The target is a transcriptional regulator with an XRE-family HTH domain, from Amycolatopsis.

Target sequence (residues cited without a prefix): MHEATPELGAALRAARKNAHWGVRELARRVGVHPAVISSWELGHRTPKPLDVAGILGALGVVGEQRQWILRMALTADLDRSLPGG

Starting antibody Fv (heavy chain H: and light chain L:, each numbered sequentially): VH: DVQLQESGPSLVKPSQTLSLTCSVTGDSVSRGQWSWIRKFPGNRLEYMGYVDFLGITFYNPSLKSRISITRDTSKNQYYLDLNSVTTEDTATYYCANGSFSYWGQGTLVTVSA VL: DIVLTQSPATLSVTPGNSVSLSCRASQSVGYYLHWYQQKSHESPRLLIKYADLLESGIPSRFRGRGRGTRFRLSINSVETEDFGMYFCQQSMNYSQTFGGGTKLEIK

Co-folded model of the target and the binder:
């Protein structure tokens, strides 16, 4: 079964790699431990929509890709809060 | 566990509206994004658009004035309406989730006078 | 729209040998490039997402690489069930597009 959290994590990893940033640099920029970034990217934890917005801002993600990833974040946040999710 | 299935007519006359249903089991259309894709004779795939959990849609600009994608969360279904069809709309139509990890089996729709 | 050009159009291979399929984008799609297999009378099946991430349940003989405008799908030791069509697809923007496909067939 596909869930929104693994899909969001894969999209965030792609965005980070597009910006040519390592996990440690992103973690330092957004103010979290590197393990937190890794956990989000691997789908082991669901980041809050505000965390995702911060990551996208730090990475310079704009336009349609930003909108798309933010909608993934909203879906993942709702699945965490809802039955069957 | 997630399954999608297309249903609708296999033959549509030119100028009519092509209407298809995608029935979803194992997931809810009230979450995520739900897409339509078609495959023309000659193996060319075309992304048609989606409807998402907020009811927001995206439509391929090539189809913009003719296409409508809607959903019915109580039936766990979403729909494709393509207006004013021509023979160039003959294709196999697929429904798929937003990440394209699950696809329906496809339904061939022929547009012929 | 972003045009994806796949080459070769047809690739003949003896089972057990390895192959590499190419996808080129008309402008950068970063890592937002995905690969699908479609066998006769079946729906497309997602193989690789985000250029190099193997989809769950897909055999490890499939491997993706590339970024920007040039991407490859490799299949090590092709098996008989691998014959069929392969498509790349980009999700850099909402106007997603697919490549024209590569047919993998038995030599």

All structures here are predicted, and every effect on binding is a computed judgment of the modelled interface, not a measurement.

## Design 1: L:Tyr50

With tryptophan in place of L:Tyr50 in CDR-L2, computed binding goes down sharply. The tyrosine lies against Ala10, Ala11 and Ala14, a helical face of small side chains. With tryptophan, the antibody cannot be placed reliably, suggesting that this close fit has no room for a larger ring. The starting design remains the current lead.

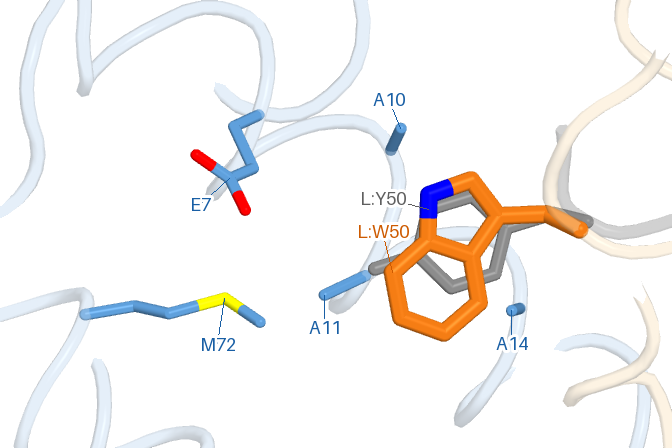
Tryptophan (orange) in place of L:Tyr50 (gray), with target residues Glu7, Ala10, Ala11, Ala14 and Met72 in blue. In every panel, a dashed line is a polar contact in that particular model; the description keeps to bonds found in a majority of the models.

## Design 2: L:Ser91 and L:Asn93

CDR-L3 receives arginine in place of L:Ser91 and histidine in place of L:Asn93, and computed binding goes up. The arginine preserves a backbone hydrogen bond to Gln65. Where asparagine only grazes Glu64 and Trp68, histidine hydrogen-bonds to Glu64, and H:Phe53 also gains contact with Arg71. Histidine suits an acidic partner, but neither mutation can be credited alone. Both carry forward in the current lead.

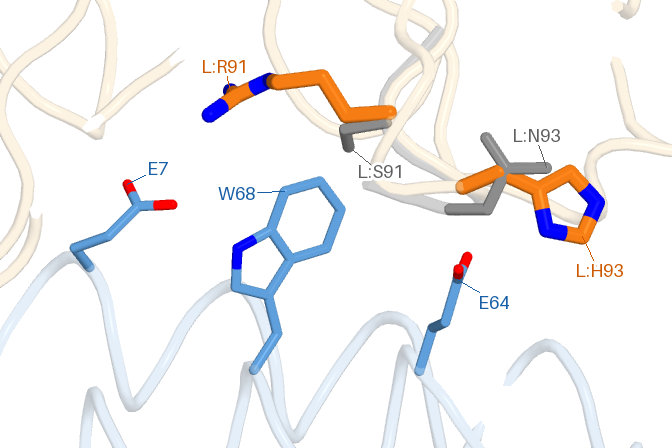
Arginine in place of L:Ser91 and histidine in place of L:Asn93, with Glu7, Glu64 and Trp68.

## Design 3: H:Ser99 and L:Tyr94

Glycine in place of both H:Ser99 in CDR-H3 and L:Tyr94 in CDR-L3 sends computed binding far down. The serine's contact with Glu7 disappears. L:Gly94 keeps the backbone hydrogen bond to Glu64 but loses the tyrosine's packing against Glu64 and Trp68 and its hydrogen bond to Gln67. Removing both side chains probably leaves the interface underfilled.

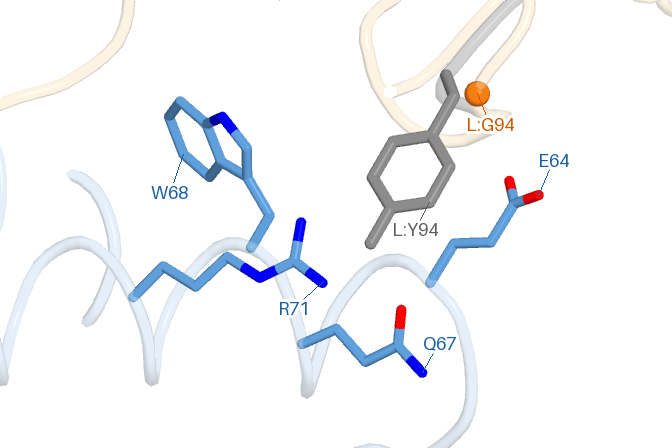
Glycine in place of L:Tyr94, with Glu64, Gln67, Trp68 and Arg71.

## Design 4: L:Tyr94

Phenylalanine in place of L:Tyr94 raises computed binding. The contacts with Glu64 and Trp68 persist, and the hydrogen bond to Gln67 gives way to packing against that residue. The ring therefore appears to be the useful part of the side chain, and the hydroxyl may cost more to desolvate than its bond repays. This design becomes the current lead.

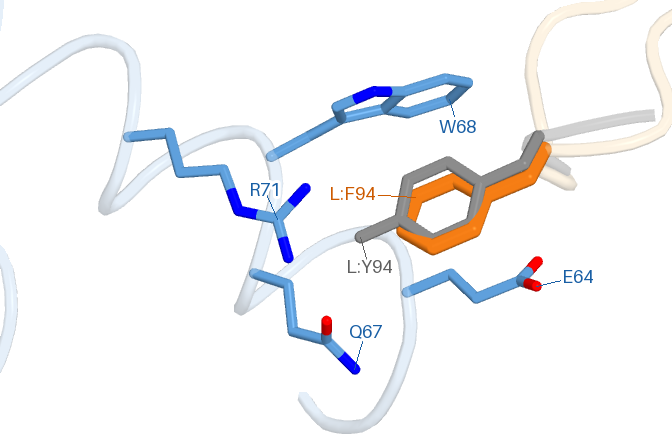
Phenylalanine in place of L:Tyr94, with Glu64, Gln67, Trp68 and Arg71.

## Design 5: H:Tyr50 and L:Phe94

This design puts phenylalanine in place of H:Tyr50 in CDR-H2 and isoleucine in place of L:Phe94. Computed binding drops steeply. Lacking a hydroxyl, H:Phe50 still meets Trp68 but cannot hydrogen-bond to Arg71. L:Ile94 no longer reaches Gln67, and L:Arg91 and L:Met92 lose their backbone bonds to Gln65. The missing hydroxyl, a loop disturbed by the branched side chain, or both could be responsible.

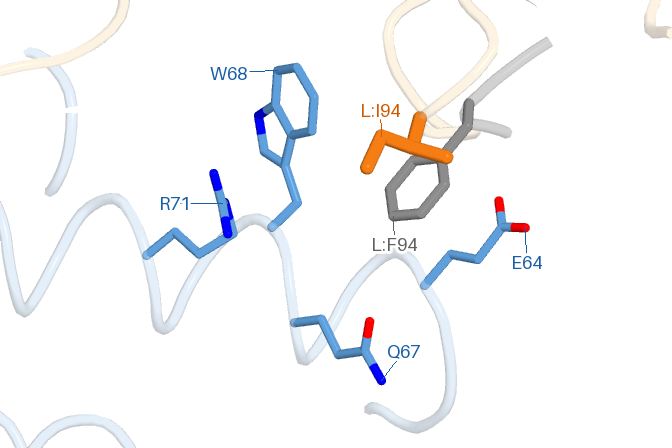
Isoleucine in place of L:Phe94, with Glu64, Gln67, Trp68 and Arg71.

## Design 6: L:Tyr31 and L:His93

With glutamate in place of L:Tyr31 in CDR-L1 and proline in place of L:His93, computed binding goes far down. In the current lead, the tyrosine rests against Lys17 and Asn18 and the histidine bonds to Glu64. The variant has no dependable bound structure, so its contacts offer no explanation. Loss of the aromatic ring and proline's restriction of the backbone are both plausible causes.

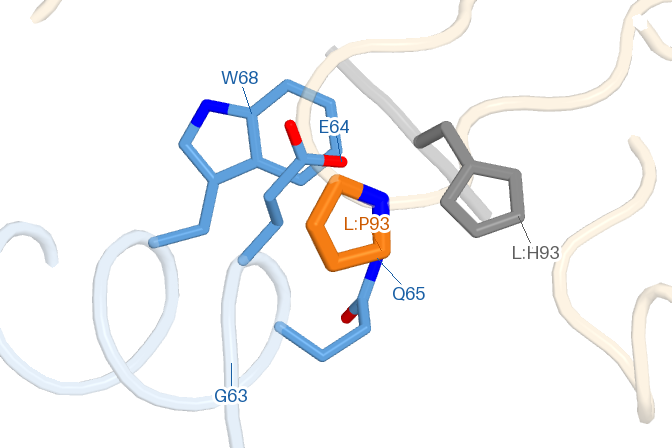
Proline in place of L:His93, overlaid on the current lead's pose, with Gly63, Glu64, Gln65 and Trp68.

## Design 7: L:Gly30

Aspartate in place of L:Gly30 in CDR-L1 lowers computed binding. Glycine hardly reaches Asn18, whereas aspartate packs against it and forms a hydrogen bond, so the contacts do not account for the decline. The loop may need glycine's conformational freedom, or partly burying a carboxylate may be too costly.

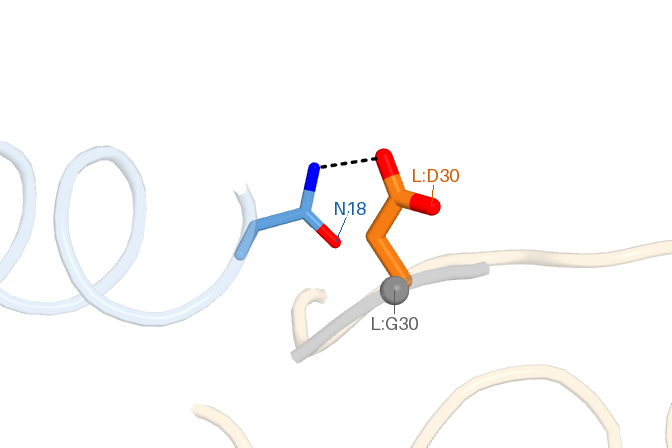
Aspartate in place of L:Gly30, with Asn18.

## Design 8: H:Tyr50 and L:Phe94

Methionine in place of H:Tyr50, together with arginine in place of L:Phe94, brings a large fall in computed binding. Methionine maintains none of the tyrosine's hold on Trp68 and Arg71. L:Arg94 stays on Glu64 but gives up Gln67 and Trp68, and sets a positive charge near Arg71. Lost aromatic packing and charge repulsion probably compound each other.

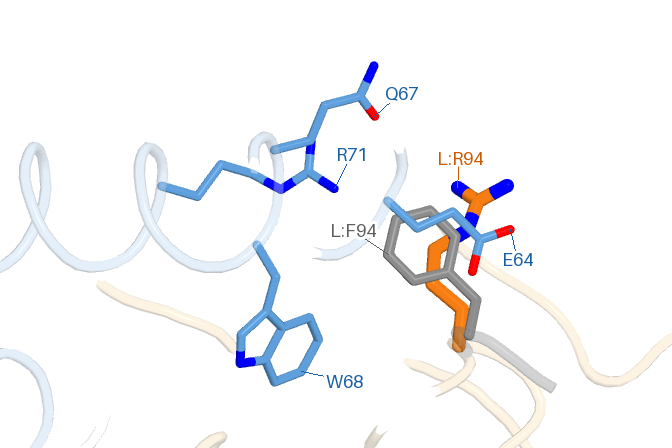
Arginine in place of L:Phe94, with Glu64, Gln67, Trp68 and Arg71.

## Design 9: H:Ser99 and L:Asp52

The mutations are proline in place of H:Ser99 and lysine in place of L:Asp52 in CDR-L2. Computed binding goes down sharply. Proline retains the contact with Glu7, but lysine forfeits the aspartate's salt bridges to Arg13 and Lys17 and confronts Lys17 with a like charge. The charge reversal is the likelier cause, although it is not tested alone.

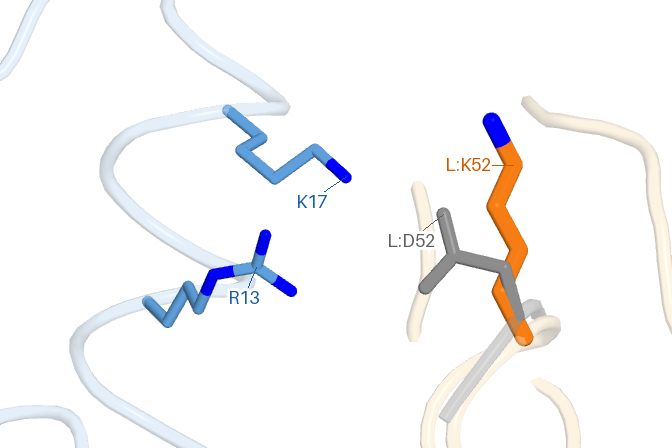
Lysine in place of L:Asp52, with Arg13 and Lys17.

## Design 10: H:Ile56 and L:Tyr31

With glutamate in place of H:Ile56 in CDR-H2 and serine in place of L:Tyr31, computed binding goes down. Isoleucine packs against Arg71, while glutamate, despite its complementary charge, only brushes it. The small serine loses the tyrosine's packing against Lys17 and Asn18 and the backbone bond to Asn18. A new hydrogen bond from L:Arg67 to the Lys17 backbone apparently cannot compensate.

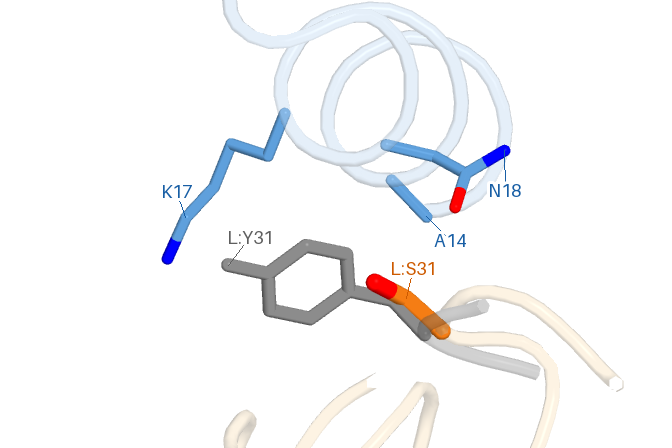
Serine in place of L:Tyr31, with Ala14, Lys17 and Asn18.

## Design 11: H:Gly32 and H:Ser101

Arginine in place of H:Gly32 in CDR-H1 is paired with glycine in place of H:Ser101 in CDR-H3, and computed binding goes up. H:Gly32 scarcely meets Thr75, whereas the long, positive arginine forms a salt bridge with Asp79. H:Gly101 gives up only a marginal contact with Glu3. H:Arg31 gains packing against Leu78 and Leu82 and H:Gln33 hydrogen-bonds to Trp68, though H:Ile56 leaves Arg71. The new salt bridge is a plausible explanation, but the mutations are not separated. Both join the current lead.

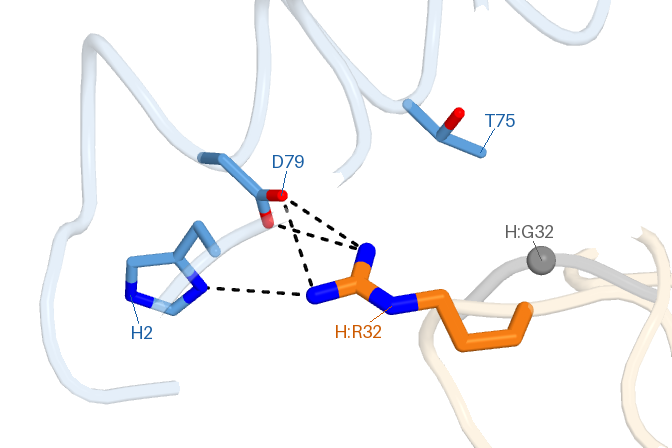
Arginine in place of H:Gly32, with His2, Thr75 and Asp79.

## Design 12: H:Arg31 and L:Tyr50

Lysine in place of H:Arg31 in CDR-H1 and valine in place of L:Tyr50 drive computed binding far down. The arginine pairs with Asp79, lies along Leu78 and Leu82 and bonds to the Leu82 backbone, while the tyrosine covers the alanine patch. No trustworthy arrangement emerges for the variant. Lysine may be unable to mimic the guanidinium group, and valine may be too short to span the alanines.

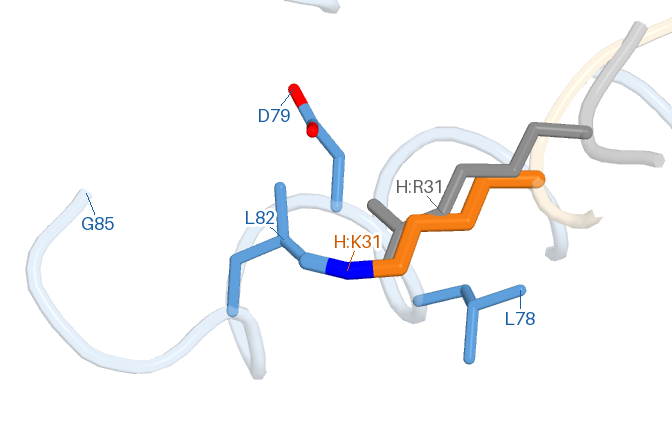
Lysine in place of H:Arg31, with Leu78, Asp79, Leu82 and Gly85.

## Design 13: H:Ser99 and L:His93

With glycine in place of H:Ser99 and the original asparagine in place of L:His93, computed binding declines. The serine's packing against Glu7 and the histidine's hydrogen bond to Glu64 both vanish, and H:Tyr50 comes away from Trp68. This fits a useful role for the histidine, although the glycine could also explain the loss.

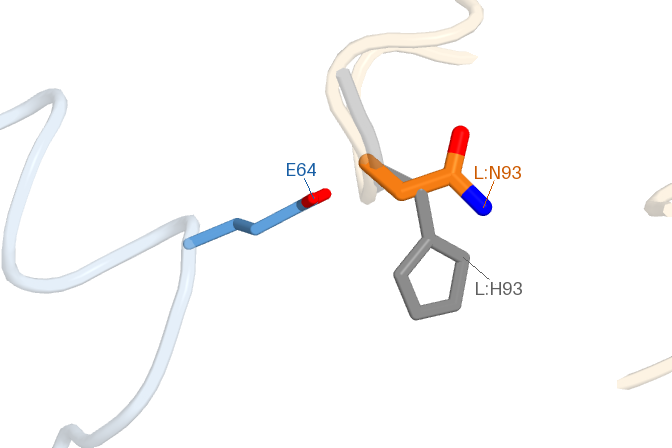
Asparagine in place of L:His93, with Glu64.

## Design 14: L:Gly30 and L:His93

Histidine in place of L:Gly30 and phenylalanine in place of L:His93 take computed binding down. Like aspartate before it, L:His30 packs against Asn18 and hydrogen-bonds to it, but here L:Tyr31 loses its backbone bond to that residue. Phenylalanine's ring has no donor for Glu64, and contacts with Trp68 thin out elsewhere. These losses seem to outweigh the added contact.

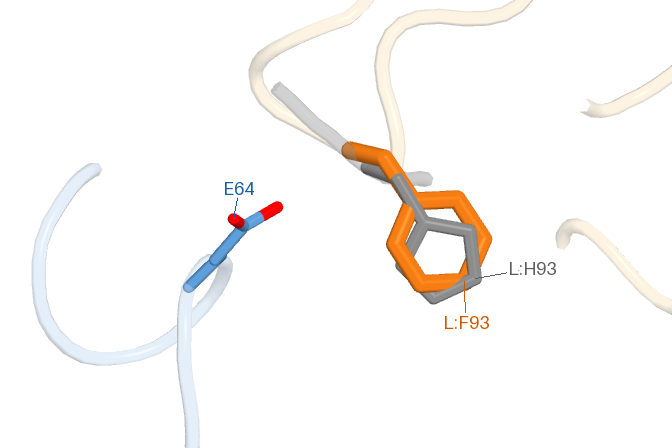
Phenylalanine in place of L:His93, with Glu64.

## Design 15: L:Tyr31

With arginine in place of L:Tyr31, computed binding falls steeply. Arginine preserves the packing against Lys17 and Asn18 and the backbone bond to Asn18, but brings a positive charge close to Lys17. Some heavy-chain contacts with Trp68 and Leu78 also lapse, while L:Arg67 gains a bond to Asn18. Repulsion probably contributes, though the declines in designs carrying glutamate or serine here suggest that the neutral ring itself also matters.

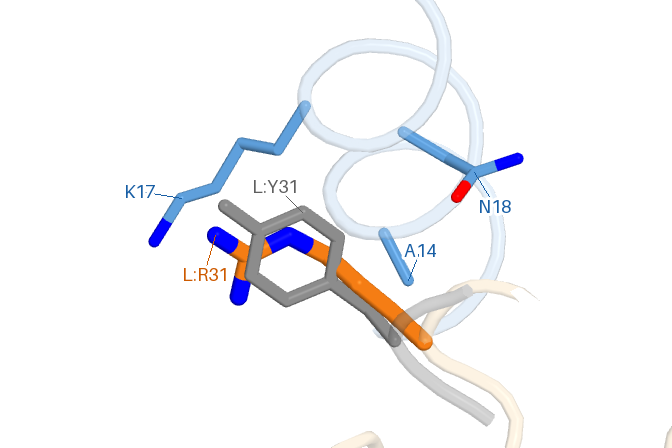
Arginine in place of L:Tyr31, with Ala14, Lys17 and Asn18.

## What the predictions favor

Design 11 is the best overall, with computed binding far above that of the starting antibody. It carries H:Arg32, H:Gly101, L:Arg91, L:His93 and L:Phe94.

Its sequence: VH: DVQLQESGPSLVKPSQTLSLTCSVTGDSVSRRQWSWIRKFPGNRLEYMGYVDFLGITFYNPSLKSRISITRDTSKNQYYLDLNSVTTEDTATYYCANGSFGYWGQGTLVTVSA VL: DIVLTQSPATLSVTPGNSVSLSCRASQSVGYYLHWYQQKSHESPRLLIKYADLLESGIPSRFRGRGRGTRFRLSINSVETEDFGMYFCQQRMHFSQTFGGGTKLEIK

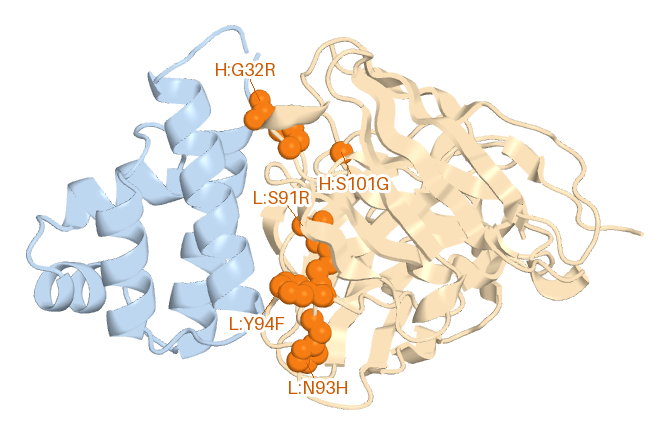
The whole final complex, with the target pale blue, the antibody pale orange and side chains that differ from the start as orange spheres.

The predictions favor well-fitted aromatic rings against the target's helices: L:Tyr50 over Ala10, Ala11 and Ala14, L:Tyr31 against Lys17 and Asn18, and L:Phe94 against Glu64, Gln67 and Trp68. Single mutations support each of these choices.

Around the rings, they favor matched charges and hydrogen-bond donors, on the less direct evidence of paired mutations. L:Asp52 faces Arg13 and Lys17, H:Arg31 and H:Arg32 engage Asp79, and L:His93 bonds to Glu64. H:Tyr50 offers its ring to Trp68 and its hydroxyl to Arg71, which also pairs with the unvaried H:Asp52.

They disfavor positive charge beside Lys17 or Arg71, a bulkier ring over the alanine patch, and removal of aromatic side chains around Trp68. They also favor leaving L:Gly30 alone, since both designs that add a hydrogen bond from that position have lower computed binding.